# Swaps in a minibinder against a Morganellaceae phage protein

The binder covers a mixed surface on its target, a phage protein from Morganellaceae: loops bearing aromatic side chains, beside helices rich in charged ones. All structures and outcomes here are computed predictions, with no experiment behind them.

Target sequence: MNMTQKTPWNPCQKAIQRVKDPLPIPTECHYCNGDVTIAHHENVFGKAYSKWPWLYICTECRAYVGMHPFTDIPLGTLADKATRNARMSGHRHFEEMRDKIGFERTDAYKFLAKRLGINFRKCHFGWFDIDTCYRAKEICENMIIKRGSNYE

Starting binder, a helical design of 91 residues: MSLEEEIGELLFQIMAAFFVVGDPDEGEELLKDFAEEKGISVEELKKIILDEDKVEEYFEIAEKIFEEKFKGSEAVKNMEELRKYLLYTLR

Backbone model:
Amino acid sequence: MNMTQKTPWNPCQKAIQRVKDPLPIPTECHYCNGDVTIAHHENVFGKAYSKWPWLYICTECRAYVGMHPFTDIPLGTLADKATRNARMSGHRHFEEMRDKIGFERTDAYKFLAKRLGINFRKCHFGWFDIDTCYRAKEICENMIIKRGSNYE
Amino acid sequence: MSLEEEIGELLFQIMAAFFVVGDPDEGEELLKDFAEEKGISVEELKKIILDEDKVEEYFEIAEKIFEEKFKGSEAVKNMEELRKYLLYTLR
């Protein structure tokens, strides 16, 4: 039997079953109400670097989000460039805080979720709107500053 | 492909996920897929990557690939910051 290459139109069912709390497939952009389609990284970025190089992308405003590998399940909500930058910046500060404070990863997410006032199970940077990303960044920055190193 | 080269490639893919896609959760998914393929836990994988005798080699491989693929980009100019971020993620 030939190995059939998996695509978002023929995803790996085993991979789908492993995704916890899957988000719905986006069909309409929450920024501009434009249609959402599947695009390959090559068509959006000019090259493909990922083992799963597929995006949901708005055909009008070009907000996008990736998919869980070998699935058609979005990793988060559609994001414009400003939101993507804020997600990455917030996540970087969260990981720095976790390292410097010594949080176990689950405890760090529980701390962040509590300070954001959201359900722990929904505390994913890929799910955050830009305002939530800024709040998360500030929470993590403040925690790093308050604890500091022993020499500060 | 040696284990060192496989881990270097994994780290490169995580760096590209951060830089190109801008989705912080994809990196964790890539770690999970690699660990499952090797039949180990994610925590065991992270310990292997962070082995003090090997970690520099893994990152040098990943960074060389990244520099070749993204020559002239802003990310290449900030490679030290990208390494630092990835190290935080792995710890």
């Amino acid at each position: 039997m030939n190995m059939t290459q998996k695509t978002p139109w023929n995803p790996c069912q085993k991979a789908i079953q492993r995704v916890k709390d899957p988000l719905p497939i986006p069909t309409e952009c929450h920024y501009c109400n434009g249609d959402v389609t599947i695009a390959h990284h090559e068509n959006v970025f000019g090259k493909a670097y990922s083992k799963w190089p597929w995006l949901y992308i708005c055909t009008e405003c070009r907000a996008y989000v990736g998919m869980h590998p070998f699935t058609d399940i979005p990793l988060g909500t559609l994001a414009d460039k400003a939101t993507r930058n804020a997600r990455m910046s917030g996540h970087r500060h969260f990981e720095e805080m976790r390292d410097k404070i010594g949080f176990e990863r689950t405890d760090a997410y529980k701390f962040l979720a509590k300070r954001l006032g959201i359900n722990f199970r929904k505390c994913h940077f890929g799910w955050f709107d830009i305002d939530t990303c800024y709040r998360a960044k500030e929470i993590c920055e403040n925690m790093i500053i308050k604890r500091g190193s022993n020499y500060e | 492909m040696s284990l060192e080269e496989e881990i270097g490639e994994l780290l490169f893919q995580i760096m590209a996920a951060f830089f190109v896609v801008g989705d912080p959760d994809e990196g964790e998914e890539l770690l999970k897929d690699f660990a499952e393929e090797k039949g180990i836990s994610v925590e065991e994988l992270k310990k292997i990557i962070l082995d003090e005798d090997k970690v520099e080699e893994y990152f040098e491989i990943a960074e060389k690939i990244f520099e070749e693929k993204f020559k002239g980009s802003e990310a290449v100019k900030n490679m030290e910051e990208l390494r630092k971020y990835l190290l935080y993620t792995l710890r």

Each variant is built on and compared with the incumbent, the best design so far.

## Val20Ile + Leu30Tyr + Tyr85Gln + Thr89Lys

When these four swaps are modeled, the complex is strongly destabilized. Binder Ile20 adds target His41 to its contacts, but Gln85, while still hydrogen bonding to target His91, loses the tyrosine's packing against Met88 and His91. The new Lys89 brings positive charge near target Arg105. Lost packing and repulsion may both contribute, though neither is isolated.

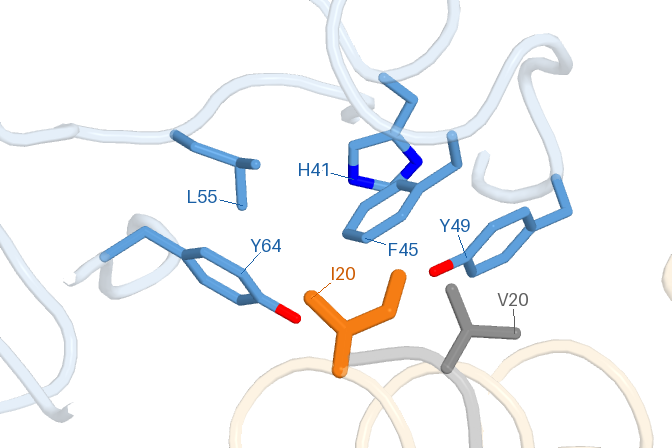
Val20Ile near target His41, Phe45 and Tyr49, with the old side chain gray, the new one orange and target residues blue. Dashes in these pictures mark polar contacts in a single prediction; the text goes by what most predictions agree on, which may be fewer bonds.

## Asp25Tyr + Leu30Tyr

Asp25Tyr + Leu30Tyr is predicted to disfavor binding. Binder Asp25 hydrogen bonds to the backbone of target Gly126, whereas its replacement rests against target Leu75. Binder Tyr30 gains a hydrogen bond to target Ser50, apparently too little compensation, and contacts with target Lys47 and Tyr49 are lost elsewhere.

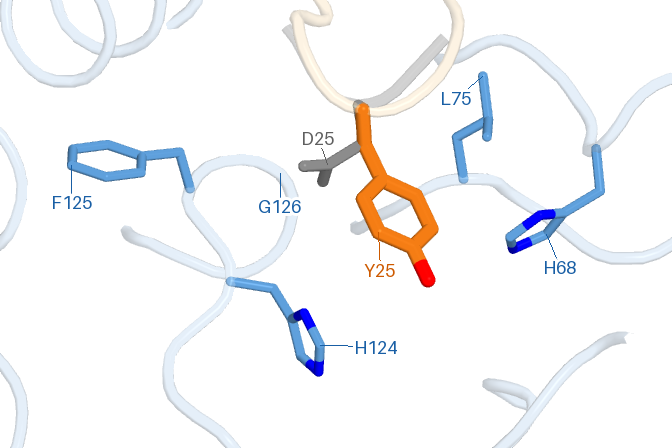
Asp25Tyr near target Leu75, Phe125 and Gly126.

## Phe12Met + Phe18Thr + Tyr85Glu + Arg91Phe

These four swaps are made together, and the computed outcome is a steep decline. They remove aromatic rings that meet target Tyr49, Met88 and His91, plus a salt bridge to target Asp99. The variant cannot be placed reliably, so its contacts are unknown.

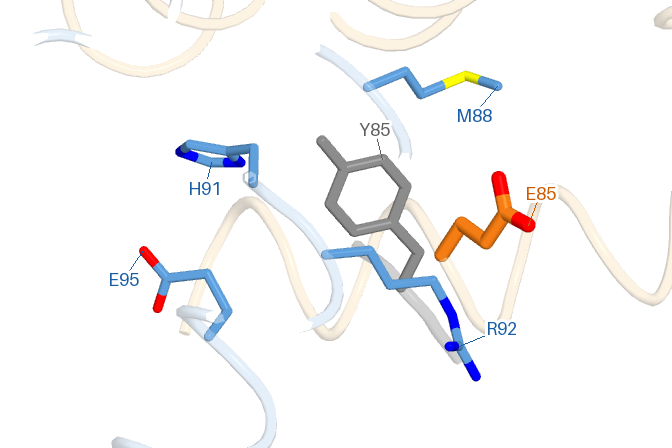
Tyr85Glu near target Met88, His91, Arg92 and Glu95.

## Val20Met

On this prediction, Val20Met leaves binding about the same. Methionine keeps the contact with target Phe45 and trades Tyr49 packing for a backbone hydrogen bond with target Tyr64. Binder Glu26 loses its bond to target Ser50. Gains and losses seem to cancel, and the starting design remains the incumbent.

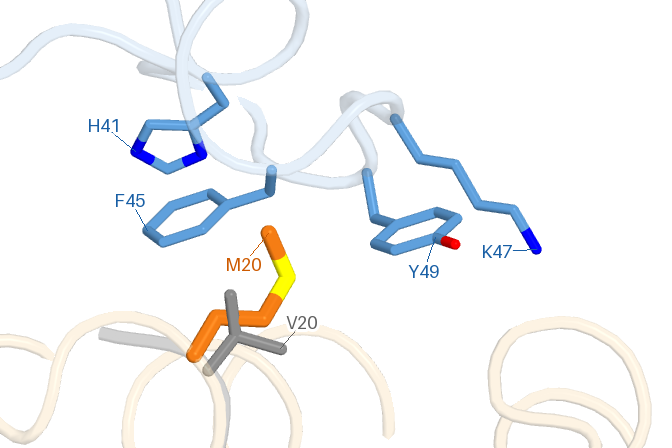
Val20Met near target Phe45 and Tyr49.

## Asp33Glu + Lys69Ala

When Asp33Glu + Lys69Ala is modeled, the complex is stabilized. Longer by one methylene, binder Glu33 forms a salt bridge with target Arg18 and lies against target Pro69 and Phe70. The aspartate's former partner, target Lys51, pairs with binder Glu37 instead. Binder Ala69 gives up the lysine's backbone bond to target Lys47 and its packing with Tyr49. The extra reach at position 33 is a plausible cause, though untested alone. Both swaps carry forward.

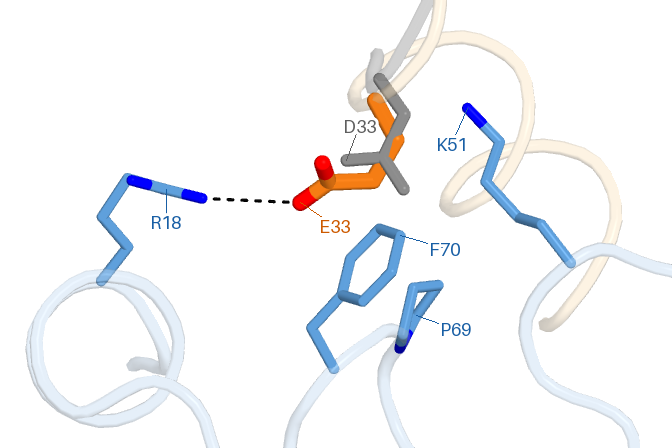
Asp33Glu among target Arg18, Lys51, Pro69 and Phe70.

## Val20Ile + Gly22Asp

Val20Ile + Gly22Asp strongly disfavors binding in the model. In the incumbent, Val20 touches target Phe45, and the loop residue Gly22 only grazes target Arg84 and Met88. No dependable arrangement emerges for the variant, so contacts cannot explain the drop.

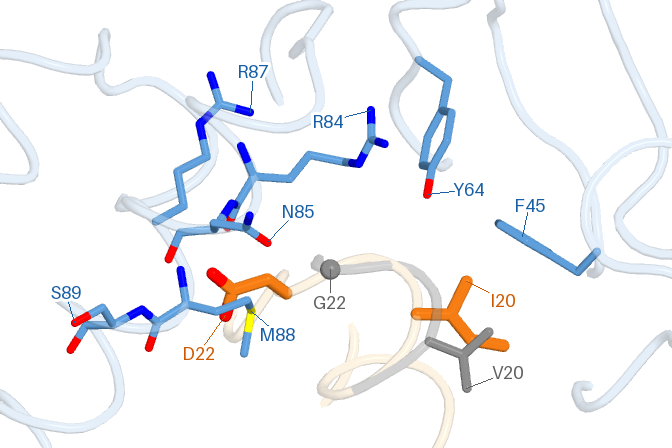
Val20Ile + Gly22Asp laid onto the incumbent's pose, near target Phe45, Arg84 and Met88.

## Thr89Pro

The binder receives Thr89Pro, and predicted binding falls sharply. Threonine, in the fifth helix, contacts target Glu95 and makes a backbone hydrogen bond with target Arg105. Proline keeps neither interaction, perhaps because its ring and missing amide hydrogen distort the helix end.

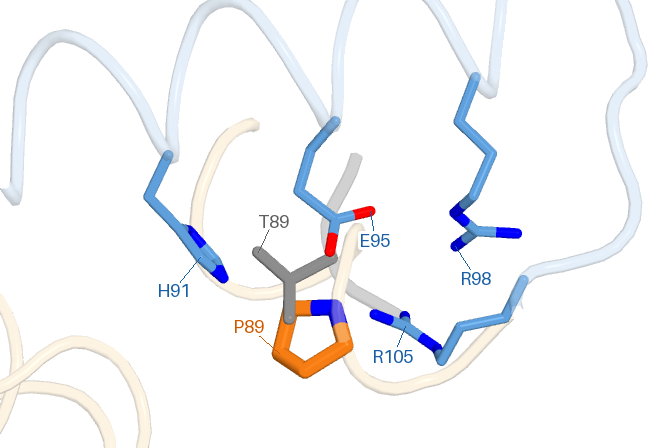
Thr89Pro near target Glu95, Arg98 and Arg105.

## Pro24Asp

On this prediction, Pro24Asp makes binding much weaker. The binder's loop proline nestles against target Arg87, Met88, His91 and Phe125. With aspartate, the binder sits differently, and the new side chain pairs with target Arg105 while approaching the like-charged Glu95. The original niche probably suits a nonpolar ring better than a carboxylate.

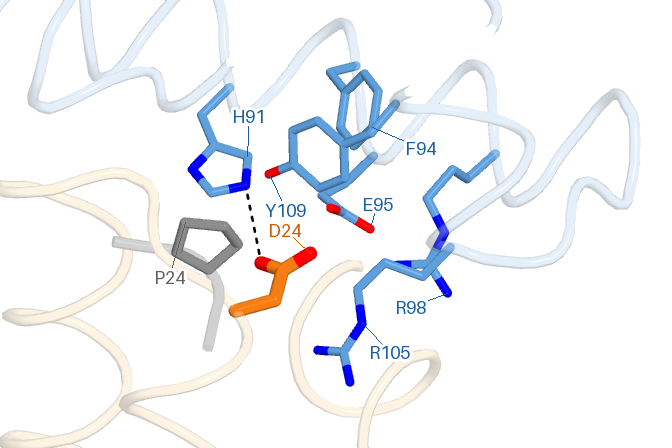
Pro24Asp, with the old binder laid onto the new pose, near target His91, Glu95 and Arg105.

## Gln13Arg + Ala16Ser + Ala17Leu + Glu29Thr

When this set is modeled, the complex is greatly destabilized. Binder Arg13 sits near target Lys51, another positive charge, and Thr29 lacks the glutamate's hydrogen bond to target His68. Binder Ser16 and Leu17 both touch target Tyr49, but links to target Arg18, Arg87 and Gly126 are lost elsewhere. The blame may be shared.

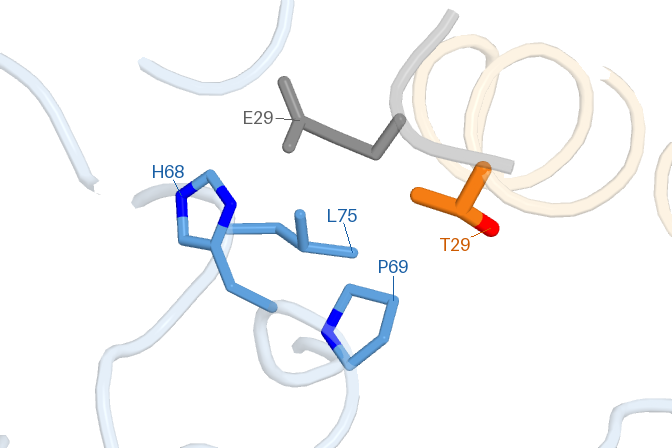
Glu29Thr near target His68, Pro69 and Leu75.

## Pro24Ala

Pro24Ala is predicted to disfavor binding heavily. Alanine retains target Arg87, Met88 and His91 but no longer reaches Phe125. Since both a charged and a small neutral replacement fare badly, proline's shape and backbone rigidity probably matter.

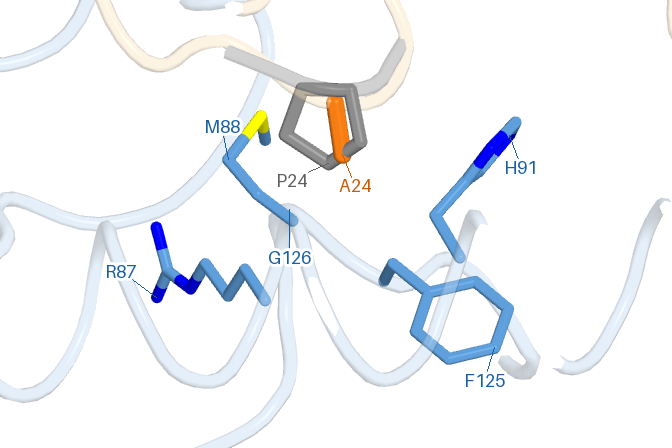
Pro24Ala near target Arg87, Met88, His91 and Phe125.

## Tyr85Glu + Tyr88Lys

The change is Tyr85Glu + Tyr88Lys, and the computed outcome is a large decline. Hydrogen bonds to target His91 and Arg98 survive. However, binder position 85 loses target Met88, position 88 stops packing along target Glu95, Glu96 and Asp99, and binder Pro24 parts from target Phe125. Charges that look complementary to this helix apparently cannot replace packing.

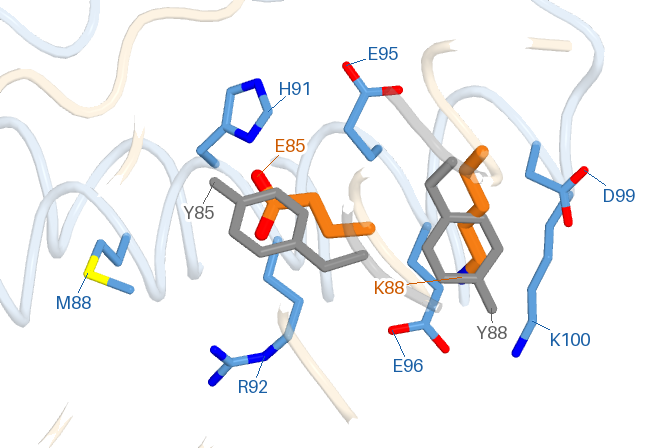
Tyr85Glu + Tyr88Lys along target Met88, His91, Arg92, Glu96 and Asp99.

## Val21Ala

On this prediction, Val21Ala makes binding stronger. Alanine preserves the contact with target Phe45 and the backbone bond to Tyr64, and adds target Tyr49. Binder Glu26 also gains packing with Tyr49, and binder Phe70 with target Lys47. Removing a branched side chain may let the first helix settle closer. This variant becomes the incumbent.

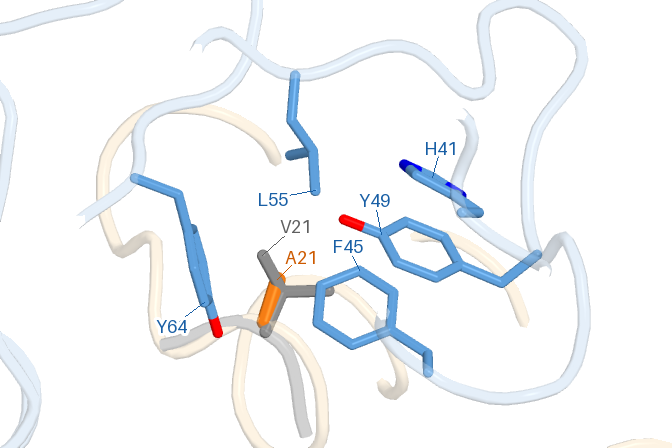
Val21Ala near target Phe45, Tyr49 and Tyr64.

## Phe19Ser + Gly22Gln + Ser73Thr + Tyr88Leu

When these swaps are modeled, the complex is stabilized. Binder Gln22 lies against target Arg84 and Met88, which glycine scarcely reached, and hydrogen bonds to target Asn85. Binder Leu88 keeps target Arg98 and Asp99 while releasing Glu95 and Glu96. Binder positions 19 and 73 make no lasting contact before or after. Glutamine offers a likely but unisolated explanation, and all four swaps carry forward.

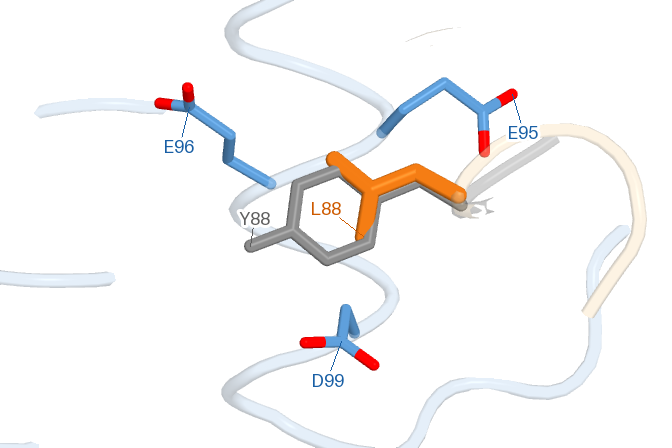
Tyr88Leu near target Glu95, Glu96 and Asp99.

## Arg91Glu

Arg91Glu has a roughly neutral influence on predicted binding. At the binder's last residue, a salt bridge with target Asp99 becomes a meeting of like charges, while the backbone bond to target Arg98 persists. Solvent exposure may blunt the effect of charge here. The incumbent stays.

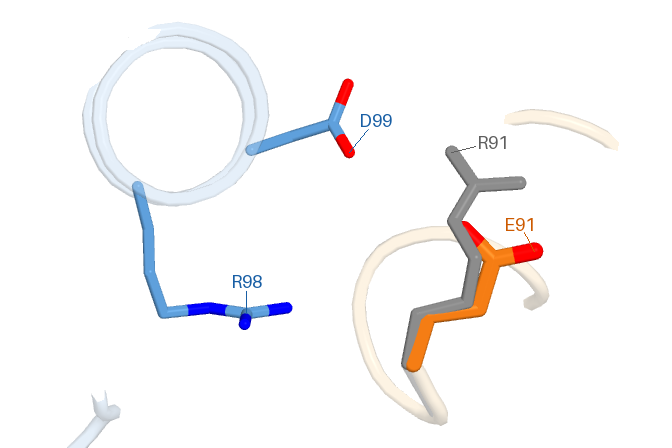
Arg91Glu near target Arg98 and Asp99.

## Gln22Asn + Glu26Pro + Glu29Asp + Leu90Met

These four swaps go in, and modeled binding declines steeply. Binder Asn22, shorter than glutamine, loses target Asn85 and Met88. Binder Pro26 abandons target Tyr49 and Leu75, and Asp29 keeps its bond to target His68 but also loses Leu75. Binder Met90 only brushes target Arg105. Reduced reach at several positions may add up.

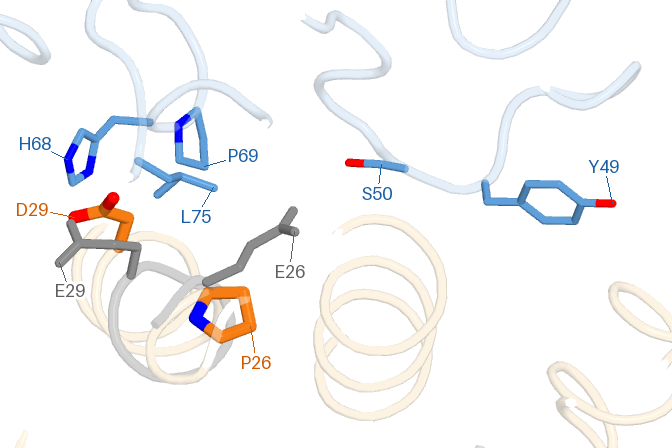
Glu26Pro + Glu29Asp near target Tyr49, His68 and Leu75.

## Phe12Tyr + Ala21Asn + Glu26Tyr + Thr73Ile

On this prediction, the four swaps make binding far weaker. Binder Asn21 hydrogen bonds to target His41 and Ser50 but forfeits Phe45, Tyr49 and Tyr64. Binder Tyr26 exchanges target Tyr49 and Leu75 for Pro69. Binder Tyr12 still meets Tyr49 and Ile73 stays clear of the interface, so suspicion falls on positions 21 and 26.

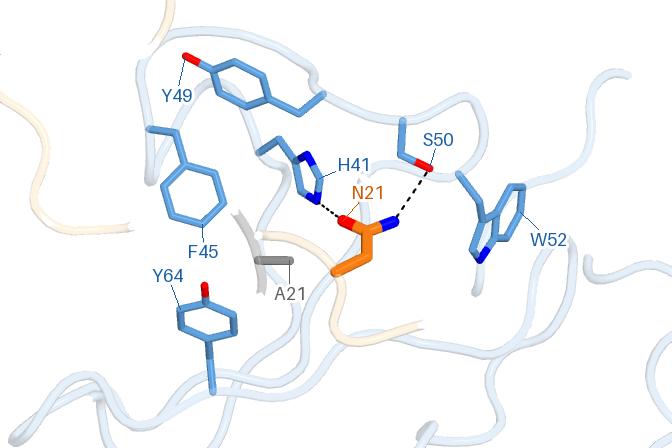
Ala21Asn near target His41, Phe45, Tyr49 and Ser50.

## The resulting design

The best design carries Phe19Ser + Val21Ala + Gly22Gln + Asp33Glu + Lys69Ala + Ser73Thr + Tyr88Leu. It is predicted to bind far better than the start, with a confidently modeled interface.

Final sequence: MSLEEEIGELLFQIMAAFSVAQDPDEGEELLKEFAEEKGISVEELKKIILDEDKVEEYFEIAEKIFEEAFKGTEAVKNMEELRKYLLLTLR

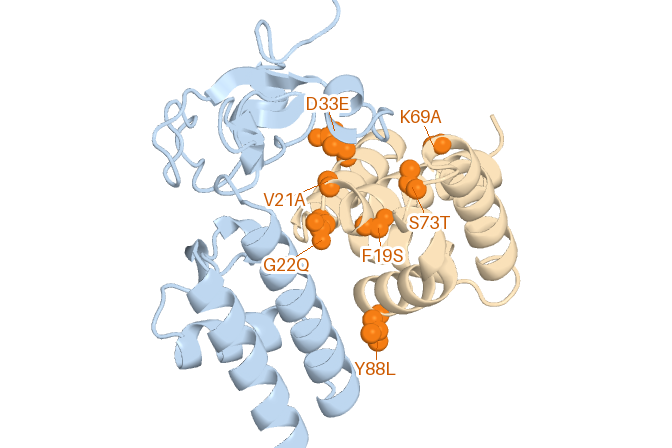
The final complex, with the target pale blue, the binder pale orange and side chains that differ from the start as orange spheres.

## What this target wants

Single swaps give the clearest guidance. The predictions favor a small alanine at binder position 21 against target Phe45 and Tyr49, proline at 24 against target His91 and Phe125, and threonine over proline at 89. They tolerate methionine at binder position 20 and either charge at 91.

Combined swaps suggest, less firmly, a preference for long polar side chains: binder Gln22 for target Asn85, and glutamates at 26, 29 and 33 for target Tyr49, His68 and Arg18, respectively. They also support binder Asp25 by target Gly126 and an aromatic Tyr85 over target Met88 and His91. The predictions argue against shortening these side chains, trading packing for charge along the target's helix, or adding positive charge beside target Lys51 or Arg105.